# Fitting a minibinder to AMSH-like ubiquitin thioesterase 2

A protein surface that mixes hydrophobic and polar side chains poses a double problem: a binder must shield the oily groups from water while leaving the polar ones with hydrogen-bond partners. AMSH-like ubiquitin thioesterase 2 from Arabidopsis thaliana presented such a surface to a 78-residue minibinder. All structures here were modeled, and every binding outcome is a prediction drawn from them rather than a measurement.

Target sequence: MVTLSSPSPSLSCVENVTCKSSHVSRVLISGTDNINHGESSEAKILRDVHISERLLEDFTELARENTEKDLETCGTLAAFLERGIFYVTTLIIPKQESTSNSCQAMNEVEVFSIQNERELYPVGWIHTHPSQGCFMSSVDLHTHYSYQVMVPEAFAIVVAPTDSSKSYGIFKLTDPGGMEVLRGCSETGFHPHKEPEDGNPVYEHCSNVYKNSNLRFEIFDLR

Starting binder: MDLEMVVTEIDDGEYEVVVRRRDGSEKRERGRYDKNDPSAFYLAFQELVMAVRRQTGLRVAEVIEEEGGRFRFYFERR

A model of the two together, with the target as the first chain:
């Protein structure tokens, strides 16, 4: 029996939320400088995200050779948005360089082109910890920050087959706490992060990601 | 072509973006990305493209990788 992380069963109300953008994006469109990046004092409601119930199993099999060599594997998750729900329909495994605790994609323009041709949102990423536990490293958190500024619903899946307590987790940075910590962090490599001022953790399990047994997805293995 | 966006890496961790519209108007700005996250520059492209799509409704018709860390995006009506 595959033991899956028990995500919160709670229903989430879904509405379009504004993404925080870098300063650059707020000035790109003349005549419409009403850029949707301002700080909102209200709590954001994240839209639901549906993933295939086969996603983890299929990714794990694609990653098997690397995992046996104690090498990470990573992939990008892309979704279309329909009636307020993200449907993850695309897994892209880029050409990549891996170590036992890192994974770097090498063909980002090709990944972008696949997503763009299909008008998909880059809603997340997935990677393995071949021998490490189920957690987000400091480097992982920096990578995830870039996704989460684009799409507030962005999530990271960590697959940790040797973790005795949990073989996978689905994570996001806490907002605003974790997002503020990462936005203010200029340190490089593996390093500790400050605790958020509000006392919350830097990252947490997602509560808006659901498995959908009727959802199919495509795999682009570009290795 | 309704809009052209050119993104150029200036230094490790810094980029410049120039947006030109059909009427000849031009906007330019600089941004930063985490130079120690190899994916960060690519993700900055996606952030910029998403902002243009959200604000204008245009789609990317073409992306061209040029020498010198430069990427050119052409946007058009659907």
């Amino acid at each position: 029996m595959v033991t899956l992380s028990s995500p919160s069963p709670s229903l989430s109300c879904v509405e379009n939320v504004t993404c925080k953008s870098s300063h650059v994006s707020r000035v790109l469109i003349s005549g419409t400088d009403n850029i949707n990046h301002g700080e909102s004092s209200e709590a954001k409601i994240l839209r639901d995200v549906h993933i295939s119930e086969r996603l983890l199993e299929d990714f794990t099999e694609l990653a098997r050779e690397n995992t046996e060599k104690d090498l990470e594997t990573c992939g990008t998750l892309a979704a279309f948005l329909e009636r307020g729900i993200f449907y993850v329909t695309t897994l892209i495994i880029p050409k990549q360089e891996s170590t036992s605790n890192s994974c770097q994609a090498m063909n980002e323009v090709e990944v972008f082109s696949i997503q763009n041709e299909r008008e998909l949102y880059p809603v997340g990423w997935i990677h393995t910890h071949p021998s490490q536990g189920c957690f987000m490293s400091s480097v992982d958190l920096h990578t995830h920050y870039s996704y989460q500024v684009m799409v507030p619903e962005a999530f990271a899946i960590v697959v940790a087959p040797t973790d005795s307590s949990k073989s996978y987790g689905i994570f996001k940075l806490t907002d605003p706490g974790g997002m503020e910590v990462l936005r203010g962090c200029s340190e490089t490599g593996f390093h500790p992060h400050k605790e958020p001022e509000d006392g919350n953790p830097v990252y947490e399990h997602c509560s808006n990601v659901y498995k959908n047994s009727n959802l199919r997805f495509e795999i682009f293995d570009l290795r | 072509m309704d809009l052209e966006m050119v993104v150029t890496e200036i230094d490790d961790g810094e980029y410049e973006v120039v947006v030109r519209r059909r009427d000849g108007s031009e906007k330019r700005e600089r941004g930063r990305y985490d130079k120690n996250d190899p994916s960060a520059f690519y993700l900055a492209f996606q952030e910029l493209v998403m902002a243009v799509r959200r604000q204008t409704g245009l789609r990317v018709a073409e992306v061209i990788e040029e020498e010198g860390g430069r990427f050119r995006f052409y946007f058009e009506r659907r």

At the start, the binder's first helix lay against target F112, Y121, P122 and M150. Its strands also reached target V109 and F112, and a loop hydrogen-bonded to target H142 and T143. Each design was made from the best one so far, called the current lead.

## Design 1: Y33Q, D37N, R54E and V63I

Swapped into the starting binder, Y33Q, D37N, R54E and V63I were predicted to boost binding. In the binder's loop, N37 stayed against target T143 but hydrogen-bonded to target S146 instead. On strand 4, I63 met target F112 as valine had, perhaps covering it better with its extra carbon. Binder Q33 and E54 had no lasting partners. The pose shifted, and no single substitution could be credited. All four were carried forward.

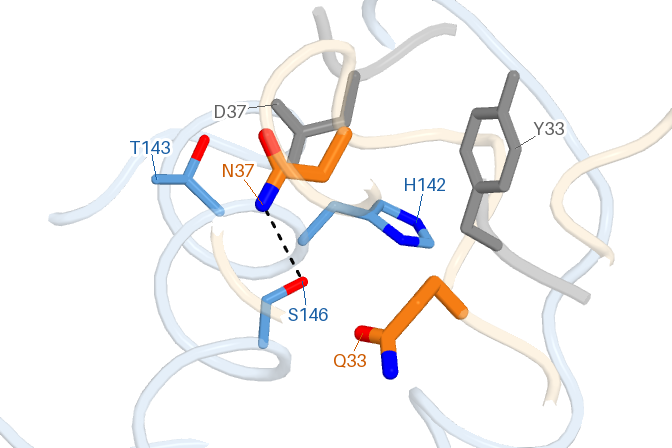
D37N and Y33Q with target H142, T143 and S146, showing old side chains in gray, new ones in orange and target residues in blue. Throughout, dashed lines are the polar contacts of just the one model drawn; a bond that most other predictions lack is treated as absent in the text.

## Design 2: K27R, L48A and M50L

There was reason to expect that K27R, L48A and M50L made binding stronger. On the binder's helix, L50 kept methionine's contacts with target Y121 and P122 and added M150, suggesting that a branched hydrocarbon suited this nonpolar patch. Binder R27 and A48 only grazed the target. Binder R53 gained a hydrogen bond to the backbone of target E119, and binder E54 gained one to target Y121. All three substitutions entered the current lead.

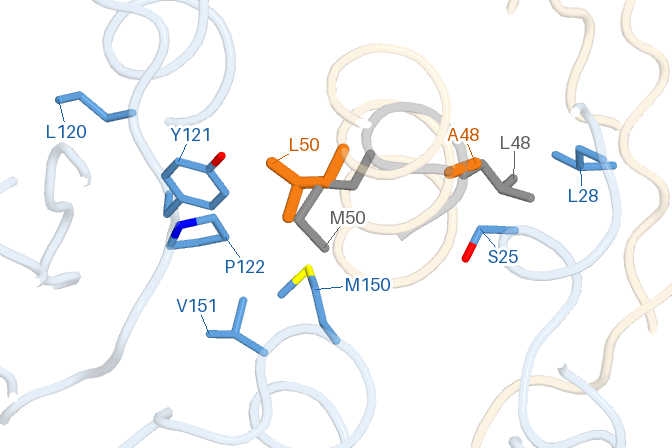
M50L and L48A with target L28, Y121, P122 and M150.

## Design 3: Y42F and G69F

Predicted binding after Y42F and G69F was on par with that of the current lead. Without its hydroxyl, binder helix residue 42 still met target E108 and F112, and it added V111. Binder loop residue 69 found no stable partner in either form. The hydroxyl appeared dispensable, but neither substitution was kept.

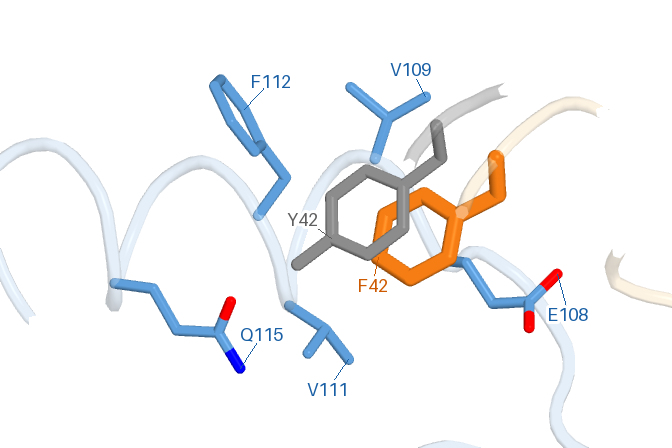
Y42F with target E108, V111 and F112.

## Design 4: E9Q, R27Q, R32E and L43A

Our model estimated that E9Q, R27Q, R32E and L43A left binding about the same. Binder L43 had rested against target S146, Y147 and M150, whereas alanine only brushed S146 and M150. The three substituted strand residues made no lasting contact. As the pose shifted, binder N36 gained hydrogen bonds to target G189 and H191, which may have offset the lost packing. The current lead stood.

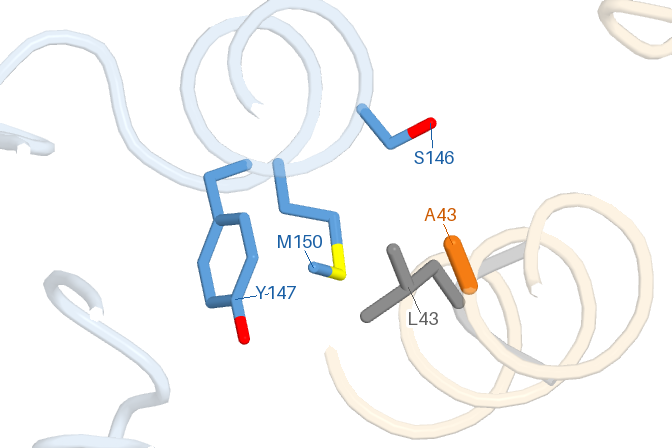
L43A with target S146, Y147 and M150.

## Design 5: Y42F and E65Q

Relative to the current lead, Y42F and E65Q made the modeled interaction neither stronger nor weaker. Binder F42 kept target E108 and traded F112 for V109, while binder strand position 65 remained unengaged. This was further evidence that the ring could serve without its hydroxyl. Neither substitution was retained.

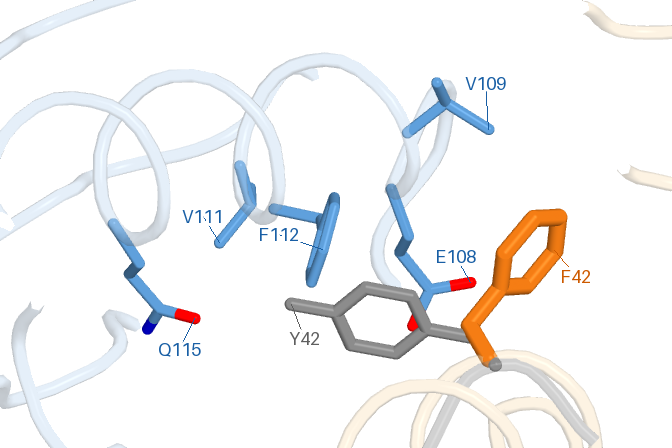
Y42F with target E108, V109 and F112.

## Design 6: D34K, E47L and R53N

Introduced into the current lead, D34K, E47L and R53N were predicted to impair binding severely. Binder D34 had hydrogen-bonded to target H142, binder E47 had lain against target M150, and binder R53 had bonded to the backbone of target E119 and L120. The new binder could not be placed reliably, so its contacts offered no explanation. Disturbing polar anchors in both loop and helix was one possible cause. The design was discarded.

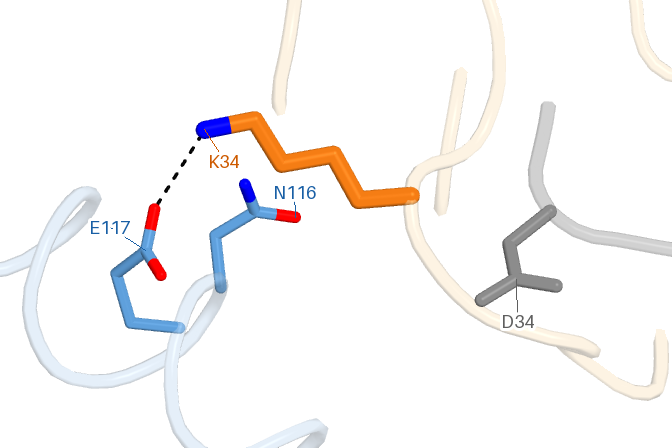
D34K with target N116 and E117, the old binder laid onto the new pose.

## Design 7: Q33Y and E65Q

Q33Y and E65Q were expected to weaken binding. Binder loop position 33 had no regular partner before or after, and binder Q65 only skimmed target V109, so local contacts explained little. The pose moved, and binder Q46 lost target Q115 and P122. Because E65Q had been tolerated in design 5, suspicion fell tentatively on the restored tyrosine. Both were dropped.

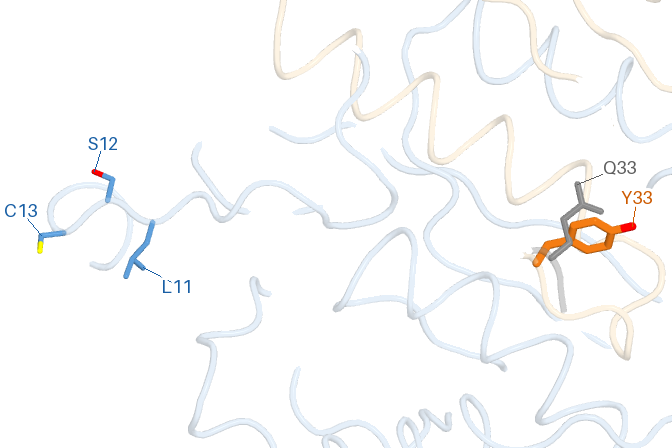
Q33Y with target L11, S12 and C13.

## Design 8: E9T, R30M and E47T

Computed binding after E9T, R30M and E47T was worse than that of the current lead. On the binder's helix, T47 still met target M150, and the two strand positions stayed out of the interface. In the shifted pose, binder D34 switched from target H142 to S146, and binder S39 lost its hydrogen bond to target E108. Threonine's branching suits helices poorly, which might have contributed. The current lead was unchanged.

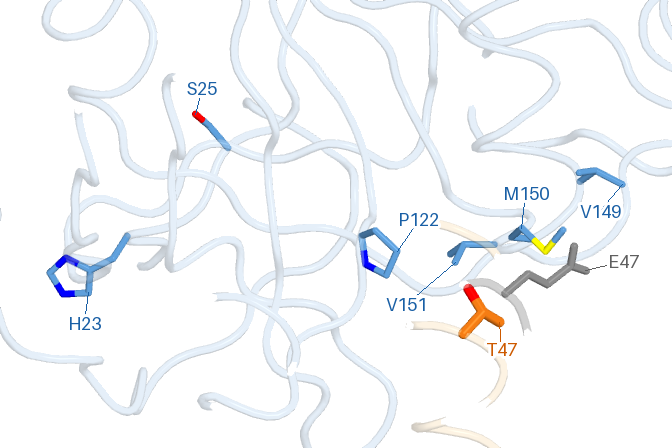
E47T with target P122, V149, M150 and V151.

## Design 9: R32E, K35P and Q46M

Our model estimated that R32E, K35P and Q46M diminished binding. Binder M46 preserved glutamine's packing against target F112, P122 and M150 but lacked the amide that had bonded to target Q115. Binder loop residue 35 moved from target S186 to T188, and binder E32 grazed target G31. Either the missing amide or a loop stiffened by proline could have been costly. None was carried forward.

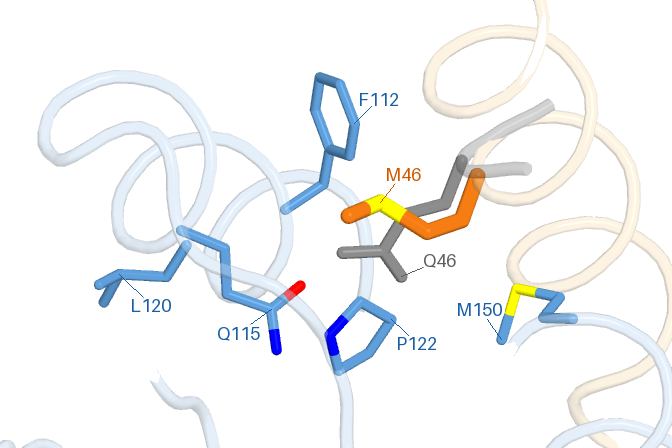
Q46M with target F112, Q115, P122 and M150.

## Design 10: R27S and I63F

Relative to the current lead, R27S and I63F made the predicted interaction far stronger. Where binder I63 had reached only target F112, F63 spanned V109, F112 and S113 along one face of a target helix. Binder position 27 merely lost a glancing contact with target G31. Broader burial by the aromatic ring was the likelier explanation, although the substitutions were not separated and the pose shifted. This design became the current lead.

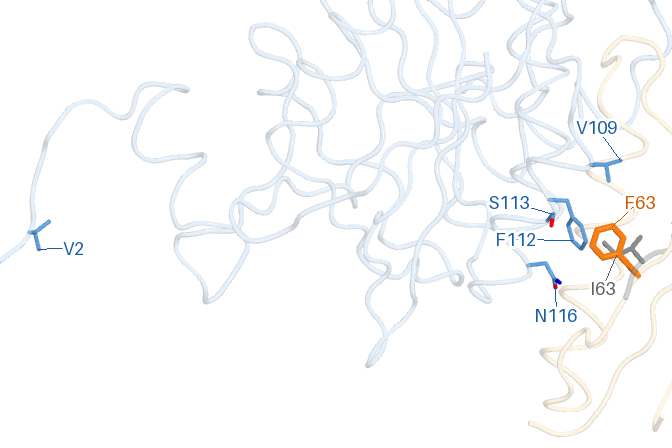
I63F with target V109, F112 and S113.

## Design 11: L43A and Q46R

Swapped into the current lead, L43A and Q46R impaired predicted binding. On the binder's helix, A43 gave up close contact with target S146 and Y147. Binder R46 stayed on target F112 but exchanged the hydrogen bond to Q115 for a salt bridge and backbone hydrogen bond with target E108. The binder's loop also lost contacts with target H142. The new charge pair apparently did not repay these losses, and the design was set aside.

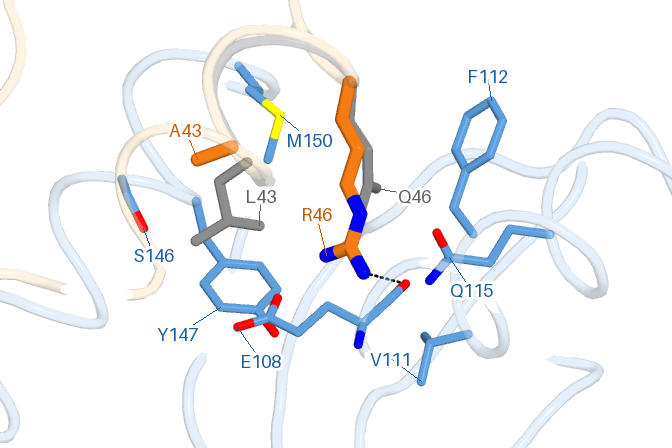
Q46R and L43A with target E108, F112, Q115, S146 and Y147.

## Design 12: N37S, A40D and Y42N

There was reason to expect weaker binding from N37S, A40D and Y42N. Binder S37 kept the hydrogen bond to target S146 but lost T143, and binder D40 had no lasting partner. Binder N42 bonded to the backbone of target E108 but no longer covered V109. Smaller side chains at 37 and 42 may have supplied hydrogen bonds while burying too little surface. The current lead stood.

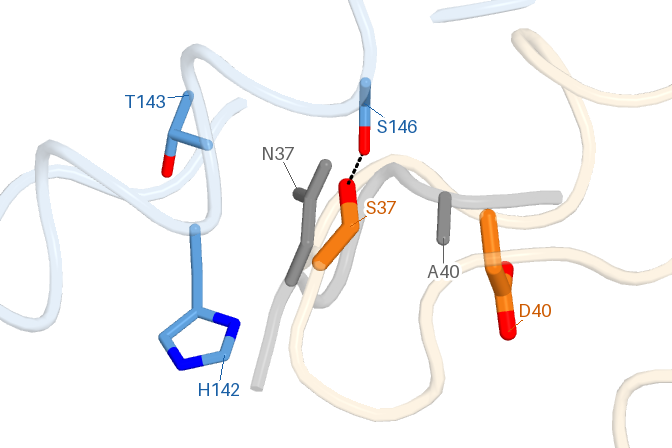
N37S and A40D with target H142, T143 and S146.

## Design 13: N36F, S39K, Y42K and F63Y

Predicted binding after N36F, S39K, Y42K and F63Y was far worse than that of the current lead. Binder F36 reached target V139 but forfeited asparagine's hydrogen bonds to the backbone of target E187 and G189. Both new lysines touched target E108 without forming a salt bridge, and the hydrogen bond from binder S39 disappeared. Binder Y63 lost target S113, perhaps because its hydroxyl fitted poorly. Blame could not be divided among the four, and all were dropped.

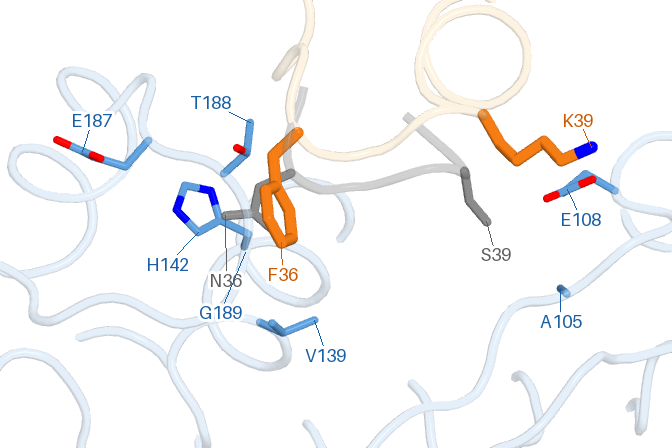
N36F and S39K with target E108, V139, H142, E187 and G189.

## Design 14: V7L, E9R, N37D and E47Q

By our model's estimate, V7L, E9R, N37D and E47Q reduced binding. Binder D37 retained target T143 and S146, binder Q47 retained target M150, and the two strand positions remained unengaged, so direct contacts did not explain the result. Elsewhere, binder Q46 lost its bond to target Q115 and binder L50 left target P122, hinting at an indirect effect. None was kept.

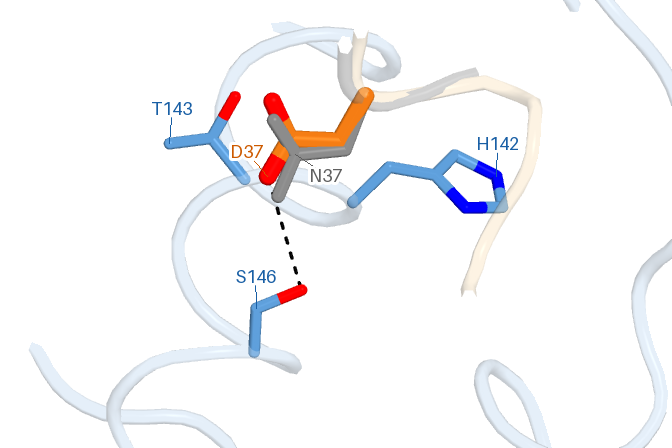
N37D with target H142, T143 and S146.

## Design 15: S39N and L43E

Compared with the current lead, S39N and L43E made the computed interaction weaker. On the binder's helix, N39 kept its bond to target E108 and added one to the backbone of A105. Binder E43 bonded to target S146, but it lost Y147 and brought a negative charge close to target E108. Repulsion and the cost of stripping water from a carboxylate may have outweighed the added bonds. Neither substitution was retained.

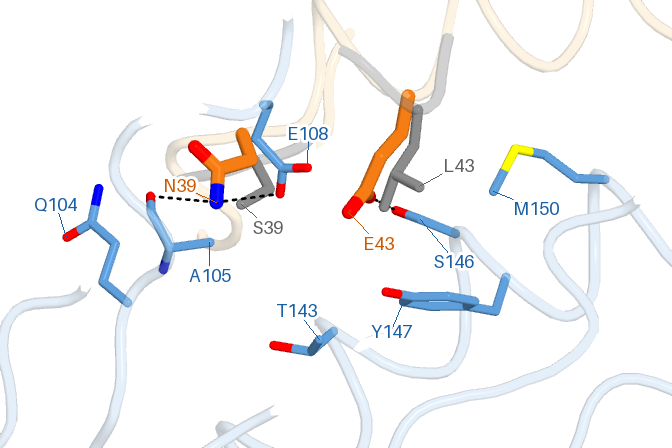
L43E and S39N with target A105, E108, S146, Y147 and M150.

## The final design

Design 10 was the best overall, with a confidently modeled interface and far better predicted binding than the start. It differed from the starting binder by K27S, Y33Q, D37N, L48A, M50L, R54E and V63F.

Final binder: MDLEMVVTEIDDGEYEVVVRRRDGSESRERGRQDKNNPSAFYLAFQEAVLAVREQTGLRVAEFIEEEGGRFRFYFERR

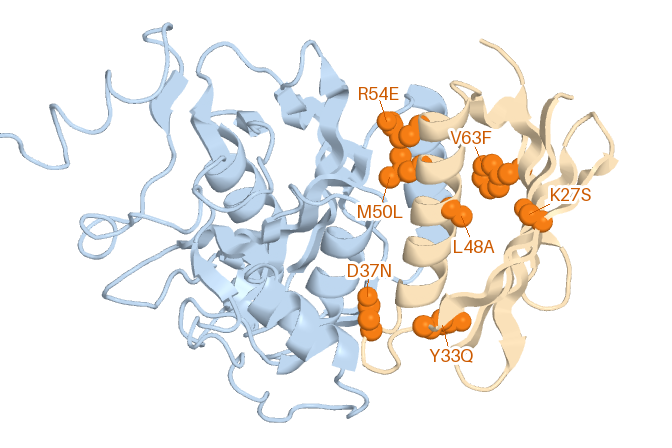
The final complex, with the target in pale blue, the binder in pale orange and side chains that differ from the start as orange spheres.

## What this target wants from a binder

The predictions favored broad hydrophobic cover over target V109 and F112, supplied by binder F63 together with F45, V49, F71, F73 and a ring at 42, where tyrosine and phenylalanine appeared comparable. They also favored leucine at binder 50, against target Y121, P122 and M150. Leucine suited binder 43, beside target S146 and Y147, although alanine was tolerated in one setting.

Around this core, the favored binder side chains were polar: D34 for target H142, N36 for the backbone of target E187 and G189, N37 for target S146, S39 for target E108, and Q46 for target Q115. Binder R53 and R78 engaged target E119, and binder E54 bonded to target Y121. Every design that replaced binder E47, beside target M150, was predicted to bind less well.

The predictions argued against combinations that removed these polar anchors, replaced the ring at binder 42 with asparagine or lysine, or put an acid at binder 43 near target E108. Designs that placed positive charges beside that glutamate also fared worse. Because substitutions always came in groups, each preference remains an inference about its position.